# A nanobody against a DUF4890 domain-containing protein

The starting design is a 120-residue nanobody that sits against a mostly helical surface of its target, a DUF4890 domain-containing protein from Bacteroidota. No experiment stands behind the structures or binding outcomes here; all are predictions.

Target: MNKISLFVIAVMLLSVSANAQGGMQRRTVEERVAAAHQKIDSAFKPDAAKFEKIDAAFTTYYKASDKVREELMSGGGRPDREVMQAKMLPLTEARDKDLKAAFGEADFKKFKEEVEPALNPRRGGPGGPGGRP

Starting nanobody: QLQLVESGGGLVQPGGSLRLSCEASGFNFGLVWMAWYRQAPGKQRELVAFIFTSGSAFYADSVKGRFTISRDNAKNTVYLQMNSLRPEDTAIYYCAKVLLSSGRLEVDYWGKGTPVTVSS

Structure prediction before any mutation:
């Protein structure tokens, strides 16, 4: 079994119905943080201290997002899209407050306009961040 | 050729500290992400921490606040400082060269591992 198969197996334990050949399965928190990091590095090249704050903000956001999803799924059936969006709004606002503090106003505006759309362009759609360092 | 050599493992009492080192060769160390994984007896290998080229890091929840990953690009070495060790930290610790491929964190090369035992 090669290195790629090992990672696919581990991700399957964290995501429902994930496999290497199947559809787009939920990535782990660390994978989502790494993808955001790569896009931000490409756009801004922050230093280590700034990146520490940025990566922490995304880590907190993705963990809290997973917890909201787990709570809504535990109520049985699929969560309503509008209920999910309402629960996610305060998490996005908390993340953005931290990102604004880390980036500063000008870079935060650039992040919101140019980078954030690429991090999660749409659900079920093609593409997403996938670049390599 | 490509080589990752871990050192610094051993036997330590609960509450103690160890510093693991991983010396890399055969690739441009300053351009790659590096990680520590661990495998406890009877369990699957799990991510402990990884470090970006910038020096920023991600930590598994179980070790955050107790472990620190760092890198010295001049020495081609990645470190794991482990403080406040607990018996559940007992594992073989592996250095790894990692990358993001199609949105997945993949290990490109594994070190041979260094055992850590935390016991009274």
């Amino acid at each position: 079994m090669n290195k790629i198969s090992l990672f696919v197996i581990a991700v399957m334990l964290l995501s429902v119905s994930a496999n290497a050949q199947g559809g787009m399965q939920r990535r782990t928190v660390e994978e989502r943080v790494a993808a955001a990091h790569q896009k931000i590095d490409s756009a801004f090249k922050p230093d280590a201290a700034k990146f520490e704050k940025i990566d922490a903000a995304f880590t907190t956001y993705y963990k809290a997002s997973d917890k909201v999803r787990e709570e809504l799924m535990s109520g049985g059936g699929r969560p309503d899209r509008e209920v999910m969006q309402a629960k996610m709004l305060p998490l996005t606002e908390a993340r953005d407050k931290d990102l604004k503090a880390a980036f500063g106003e000008a870079d935060f505006k650039k992040f919101k306009e140019e980078v954030e759309p690429a991090l999660n362009p749409r659900r079920g759609g093609p593409g997403g961040p996938g670049g390599r360092p | 050729q490509l080589q990752l050599v871990e050192s610094g493992g051993g036997l330590v009492q609960p509450g103690g500290s160890l510093r693991l080192s991983c010396e890399a060769s055969g690739f441009n160390f300053g351009l790659v992400w590096m990680a520590w994984y661990r495998q406890a007896p009877g369990k699957q290998r799990e991510l402990v921490a990884f470090i970006f080229t910038s020096g920023s890091a991600f930590y598994a929840d179980s070790v955050k606040g107790r472990f620190t990953i760092s890198r010295d690009n001049a020495k081609n070495t990645v470190y794991l400082q482990m403080n406040s060790l607990r018996p559940e930290d007992t594992a073989i610790y592996y250095c790894a060269k990692v990358l993001l491929s199609s949105g997945r964190l993949e290990v490109d090369y594994w070190g041979k591992g260094t055992p850590v035992t935390v016991s009274s």

Numbering runs sequentially along each chain, with no antibody scheme. From the binder's CDR2 loop, Phe50, Phe52 and Phe58 lie across the target's helices, with Ser54 and Ser56 alongside. Trp33 of CDR1 and Leu100 of CDR3 meet target Ala34, while binder Arg104 and Leu105 engage target Glu31. In the framework, Leu47 touches target Glu30, and Asp61 forms a salt bridge with target Lys63.

Each candidate is made from the best design so far, called the parent, and compared with it.

## The CDR2 and CDR3 surfaces

If the binder takes leucine in place of both Phe52 and Phe58, it is predicted to bind far less strongly. In the parent, Phe52 rests against target Ala34, His37 and Asp55, and Phe58 against target Val29, Glu30 and Thr59. Leucine is hydrophobic but lacks their broad rings. The candidate has no reliable pose, and either change could be responsible.

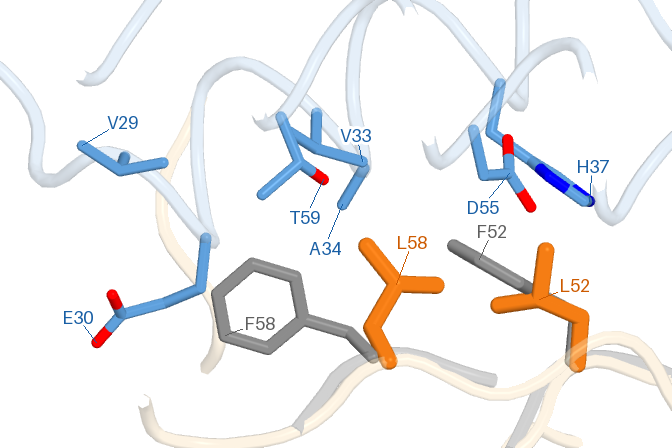
Leucine in place of binder Phe52 and Phe58 near target Glu30, Ala34 and His37, with old side chains gray, new ones orange and target residues blue. Here and below, any dashes link polar atoms that lie close in one sampled model; some don't hold up in repeat predictions, and the text doesn't count them.

Given glutamate in place of Arg104 and histidine in place of Leu105, the candidate is expected to fall far short of the parent. Arg104 pairs with target Glu31 and hydrogen-bonds to the backbone of target Gln25, while Leu105 holds Glu31 through packing and a backbone hydrogen bond. No dependable complex emerges, plausibly because an acid now faces an acid, though histidine may contribute.

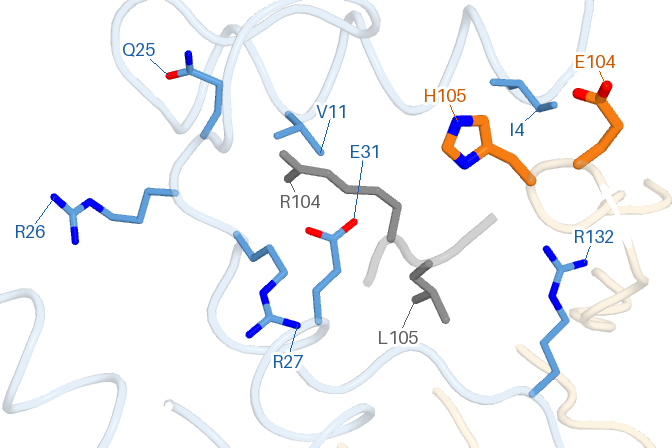
Glutamate and histidine in place of binder Arg104 and Leu105, with target Gln25, Arg27 and Glu31.

With asparagine in place of Phe50 and phenylalanine in place of Leu99, we'd expect binding to be much weaker than the parent's. Phe50 covers target Glu30 and Ala34, whereas Leu99 has no lasting target contact. The new placement is uncertain. A small polar amide may cover that patch poorly, or the added ring may disturb CDR3.

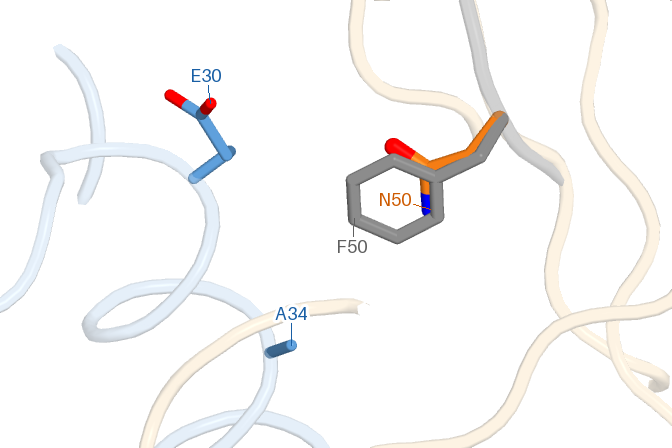
Asparagine in place of binder Phe50, with target Glu30 and Ala34.

If tryptophan goes in place of Glu106 and tyrosine in place of Asp108, modelled binding drops steeply. Neither CDR3 acid touches the target consistently, and the candidate cannot be placed with confidence, so the contacts do not explain the loss.

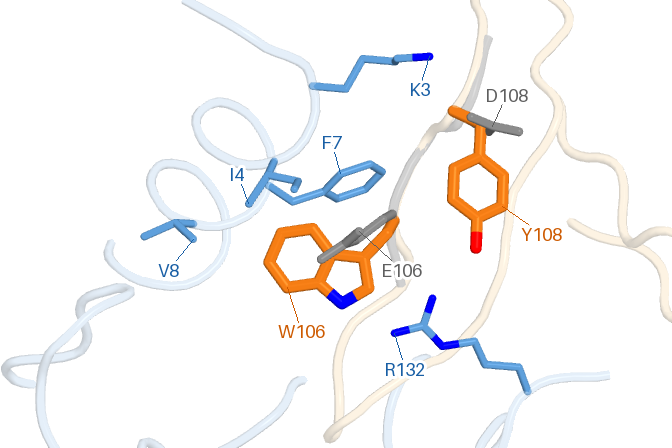
Tryptophan and tyrosine in place of binder Glu106 and Asp108, with target Lys3, Ile4 and Phe7.

Given threonine in place of Phe52 and histidine in place of Phe58, predicted binding falls far below the parent's. Both changes put smaller, more polar groups where the rings meet target His37 and Thr59, respectively. Lost hydrophobic packing is a reasonable guess, though there is no trustworthy pose to check it against.

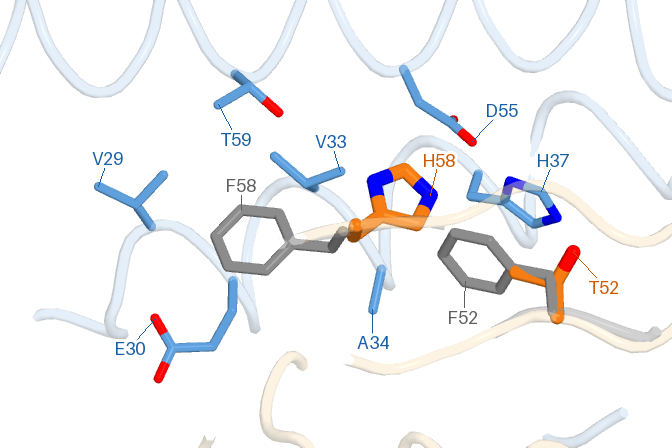
Threonine and histidine in place of binder Phe52 and Phe58, with target Ala34, His37 and Thr59.

For isoleucine in place of Phe58 and glycine in place of Arg104, we'd expect far weaker binding. Glycine cannot keep the salt bridge to target Glu31, and isoleucine presents a different shape to target Val29 and Glu30. The pose is unresolved, and the two effects cannot be separated.

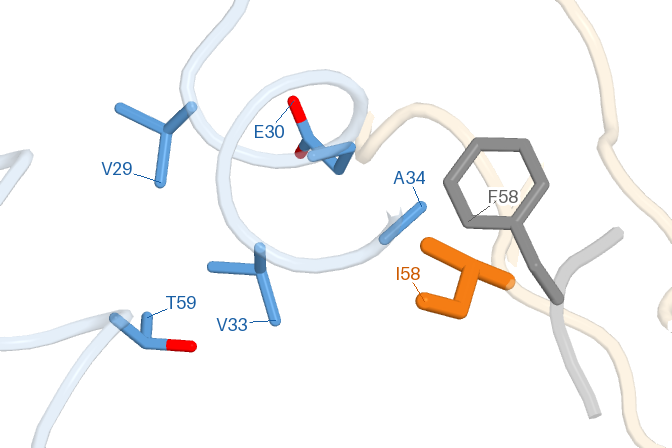
Isoleucine in place of binder Phe58, with target Val29, Glu30 and Thr59.

## The CDR2 turn and the surrounding contacts

If the binder takes valine in place of Ser54, it is predicted to bind more strongly. Serine touches only target Phe51, while valine also reaches target Asp47 and Ala48. Its branched, nonpolar side chain probably fills this spot better. Elsewhere, binder Arg104 gains contact with target Arg27. This candidate becomes the parent.

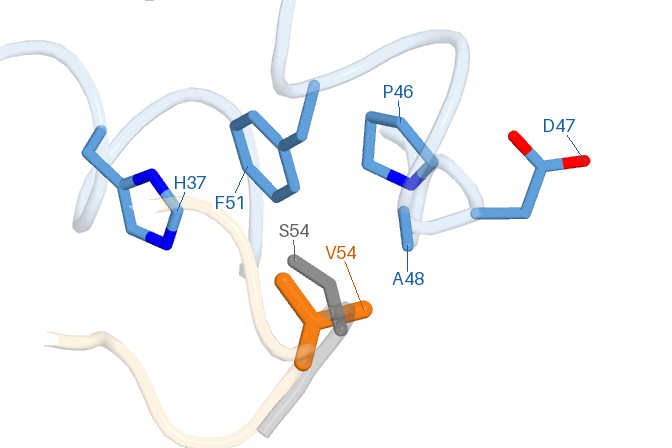
Valine in place of binder Ser54, with target Asp47, Ala48 and Phe51.

Given proline in place of Phe52 and glycine in place of Arg104, the candidate is expected to trail the new parent by a wide margin. It gives up the ring over target Ala34 and His37, along with the arginine that now contacts target Gly22, Gln25, Arg27 and Glu31. Both replacements could also alter loop shape, and no convincing pose appears.

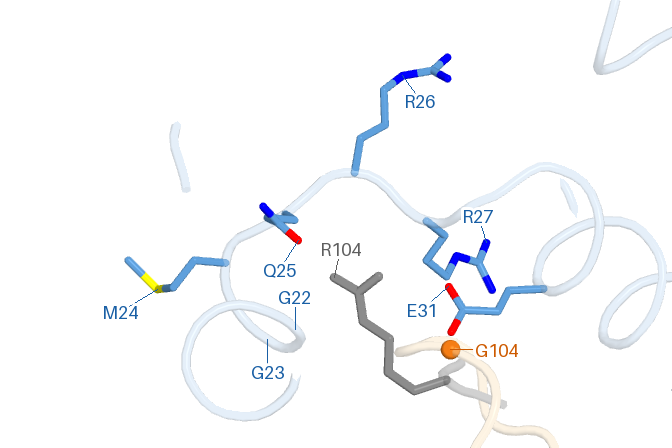
Glycine in place of binder Arg104, with target Gly22, Gln25, Arg27 and Glu31.

For asparagine in place of Phe50 and tryptophan in place of Phe58, we'd expect much weaker binding. The parent's rings together cover target Val29, Glu30, Val33, Ala34 and Thr59. Asparagine may leave a gap and tryptophan may crowd its neighbours, but the modelled complex is too uncertain to tell.

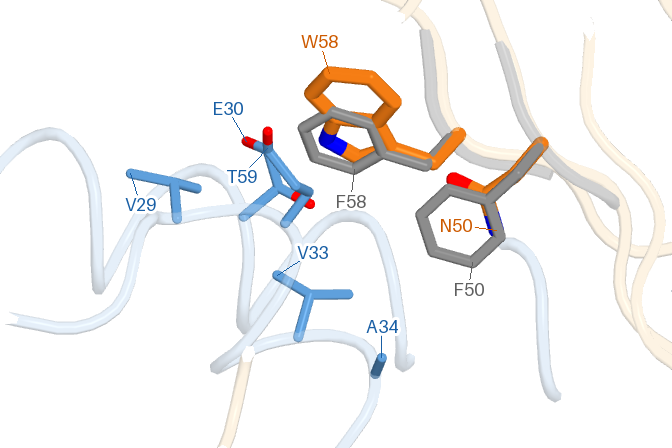
Asparagine and tryptophan in place of binder Phe50 and Phe58, with target Glu30, Val33 and Ala34.

If glycine goes in place of Phe50 and aspartate in place of Ser56, computed binding is far weaker. Ser56 touches target Phe51 and hydrogen-bonds to target Asp55, which aspartate would probably repel. Glycine, meanwhile, removes the ring beside target Ala34. Either could explain why the candidate finds no settled position.

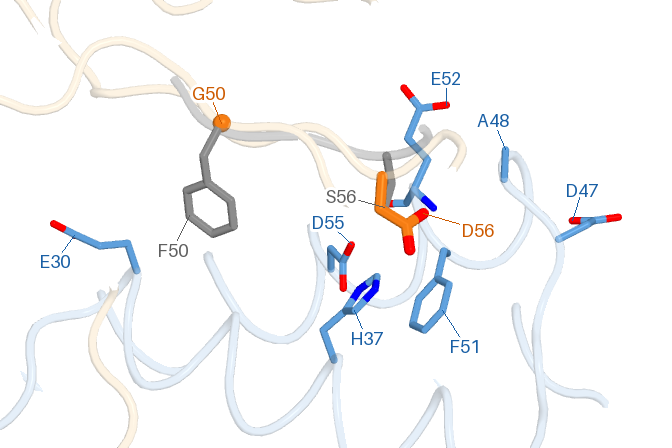
Glycine and aspartate in place of binder Phe50 and Ser56, with target Glu30, Phe51 and Asp55.

Given only threonine in place of Phe52, the candidate is expected to fall far short of the parent. The nanobody adopts a different pose, and position 52 leaves target Ala34 and His37 to touch and hydrogen-bond with target Glu82. This isolated change suggests that the ring helps anchor the original arrangement.

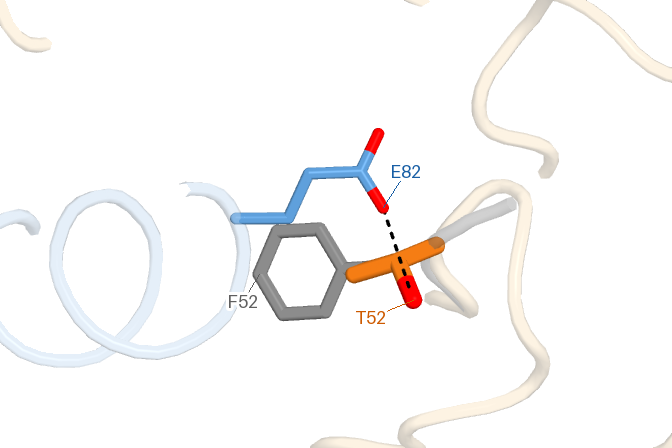
Threonine in place of binder Phe52 beside target Glu82, with the old binder laid onto the new pose.

For aspartate in place of Val54, we'd expect binding far weaker than the parent's. Valine nestles against target Asp47, Ala48 and Phe51, and the candidate has no reliable pose. A carboxylate is probably ill suited to a partly nonpolar patch that already holds an acid.

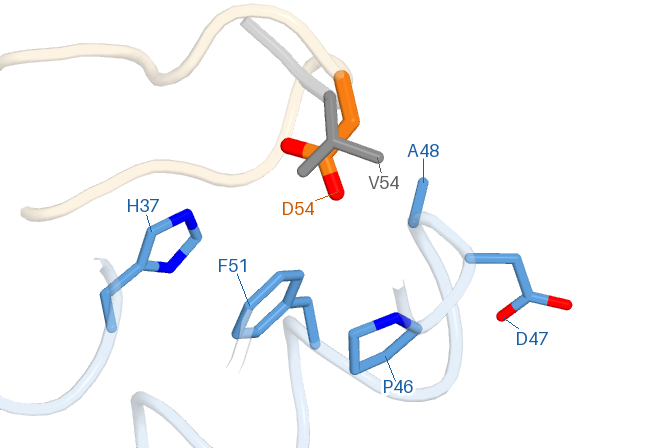
Aspartate in place of binder Val54, with target Asp47, Ala48 and Phe51.

If the binder takes asparagine in place of Phe52 and methionine in place of Val54, it is predicted to bind much less strongly. No clear pose results. Losing the ring over target Ala34 and His37 may be enough to explain this, so we learn little about methionine beside target Phe51.

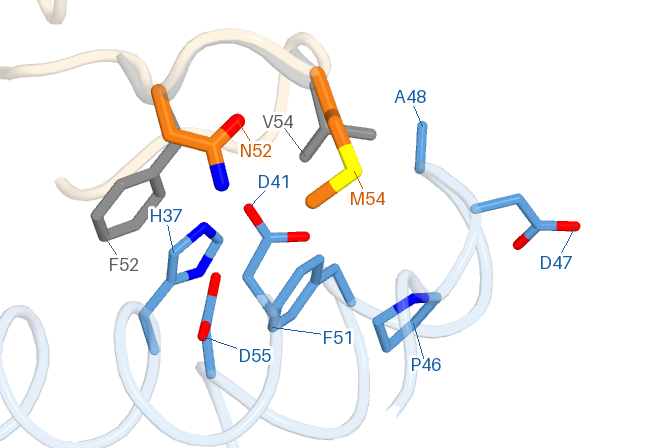
Asparagine and methionine in place of binder Phe52 and Val54, with target His37, Asp47 and Phe51.

## Around target Arg27 and the interface rim

Given leucine in place of Phe58 and aspartate in place of Gly103, the candidate is expected to surpass the parent. Gly103 only grazes target Arg27 and Glu31, whereas aspartate lies against Arg27 and forms a salt bridge with it. Leu58 keeps target Glu30 and Val33 but lets go of Val29 and Thr59, and binder Arg104 loses its packing against target Glu31. The new charge pair may help, but neither change is tested alone. Both carry forward.

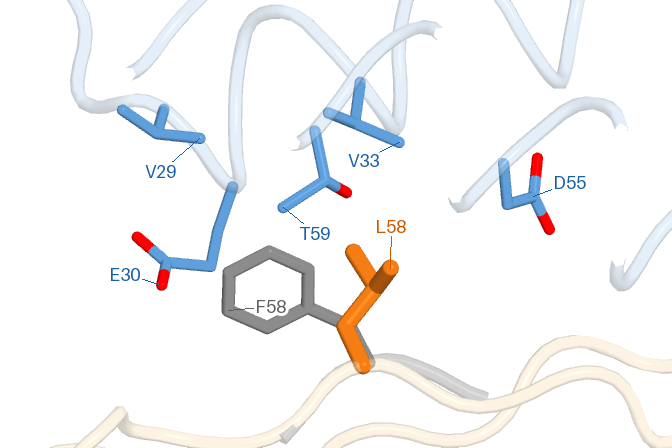
Leucine in place of binder Phe58, with target Val29, Glu30, Val33 and Thr59.

For lysine in place of both binder Leu31 and Ser101, we'd expect stronger binding than the parent's. The pose shifts, yet neither position holds a consistent target contact before or after, so direct contacts do not explain the gain. This candidate becomes the parent, with both lysines.

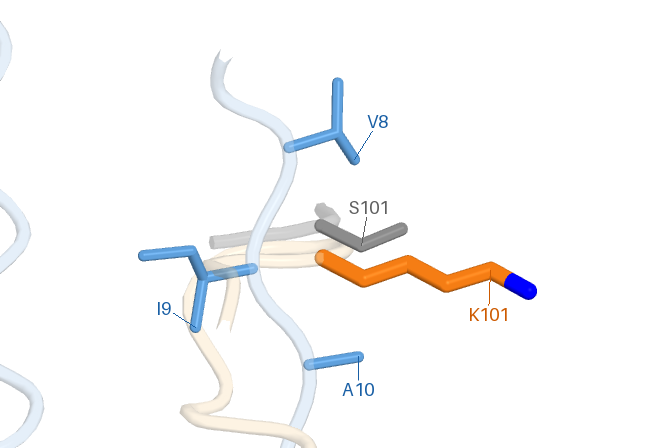
Lysine in place of binder Ser101, with target Val8, Ile9 and Ala10 and the old binder laid onto the new pose.

If arginine goes in place of Lys101, the binder is predicted to bind about as strongly. The positive charge is preserved, and although the pose moves, neither side chain steadily engages the target. The parent keeps its lysine.

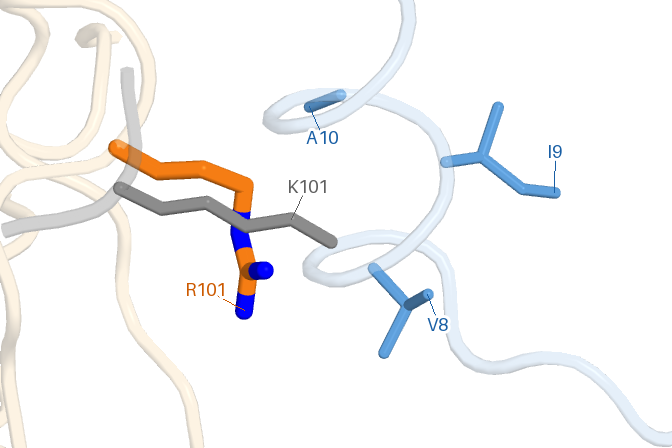
Arginine in place of binder Lys101, with target Val8, Ile9 and Ala10.

Given isoleucine in place of both Leu99 and Asp103, the candidate is expected to roughly equal the parent. Position 99 still has no regular partner, and Ile103 touches target Arg27 without the salt bridge. As the pose shifts, target Ala34 gains contact with binder Leu105 and loses it with Phe50 and Leu100, while binder Arg104 stops resting against Arg27. The salt bridge therefore seems dispensable here, perhaps because packing compensates. Neither change is kept.

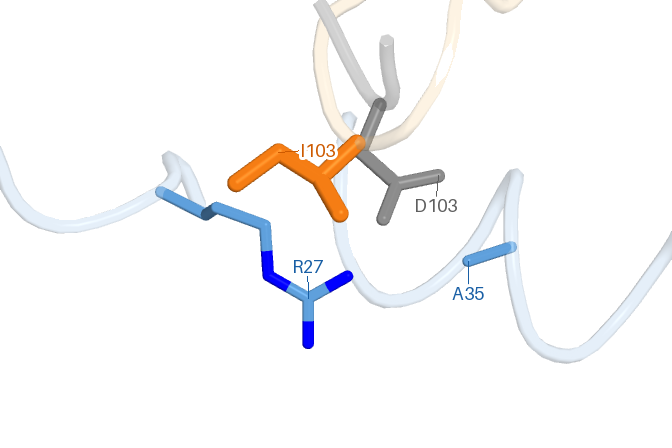
Isoleucine in place of binder Asp103, with target Arg27 and Ala35.

For methionine in place of Leu99, we'd expect binding about on par with the parent's. The pose shifts, but one hydrophobic side chain replaces another at a position with no persistent target contact either way. The parent stays as it is.

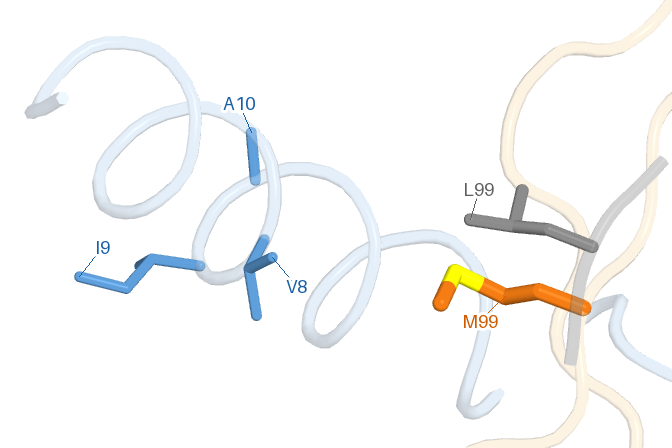
Methionine in place of binder Leu99, with target Val8, Ile9 and Ala10.

## The whole interface

The best design differs from the start by carrying Lys31, Val54, Leu58, Lys101 and Asp103. It is predicted to bind far more strongly than the starting nanobody, and its interface is modelled with confidence, although binder Lys64 sits close to the like charge of target Lys63.

Final nanobody: QLQLVESGGGLVQPGGSLRLSCEASGFNFGKVWMAWYRQAPGKQRELVAFIFTVGSALYADSVKGRFTISRDNAKNTVYLQMNSLRPEDTAIYYCAKVLLKSDRLEVDYWGKGTPVTVSS

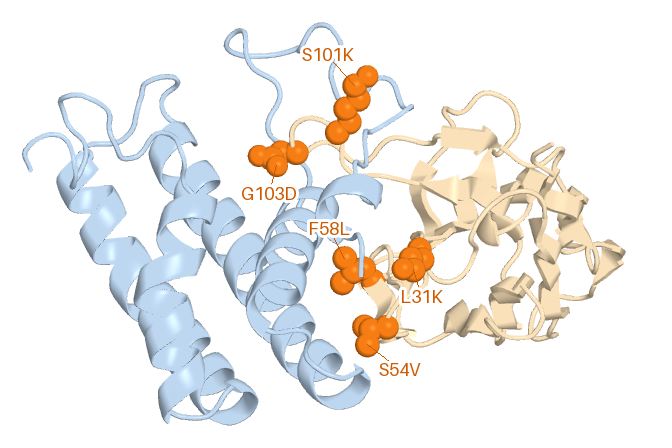
The final complex, with the target pale blue, the binder pale orange and side chains that differ from the start as orange spheres.

The predictions favor a hydrophobic centre over target Ala34, built from binder Trp33, Phe50, Phe52 and Leu100. The case is clearest for Phe52, where threonine alone causes a large predicted loss. Phe50 also looks worth keeping, though it is only ever replaced alongside another change. Position 54 favors a compact nonpolar side chain such as valine against target Ala48 and Phe51, while position 58 can do without a ring, since leucine serves in the company of Asp103.

Around that centre, the favored designs keep a small hydrogen-bonding Ser56 for target Asp55, and Arg104 and Leu105 for target Glu31. Position 103 appears to suit a side chain that reaches target Arg27, whether acidic or hydrophobic. Lysines at binder positions 31 and 101 are favored as a pair for reasons the contacts leave open, and positions 99 and 101 tolerate conservative changes.

The predictions argue against small or polar replacements for Phe50 and Phe52, and against acids facing the target's acids, most clearly at binder position 54 and possibly at 56 and 104. They also disfavor replacing binder Glu106 and Asp108 together with bulky aromatics, even though neither steadily touches the target.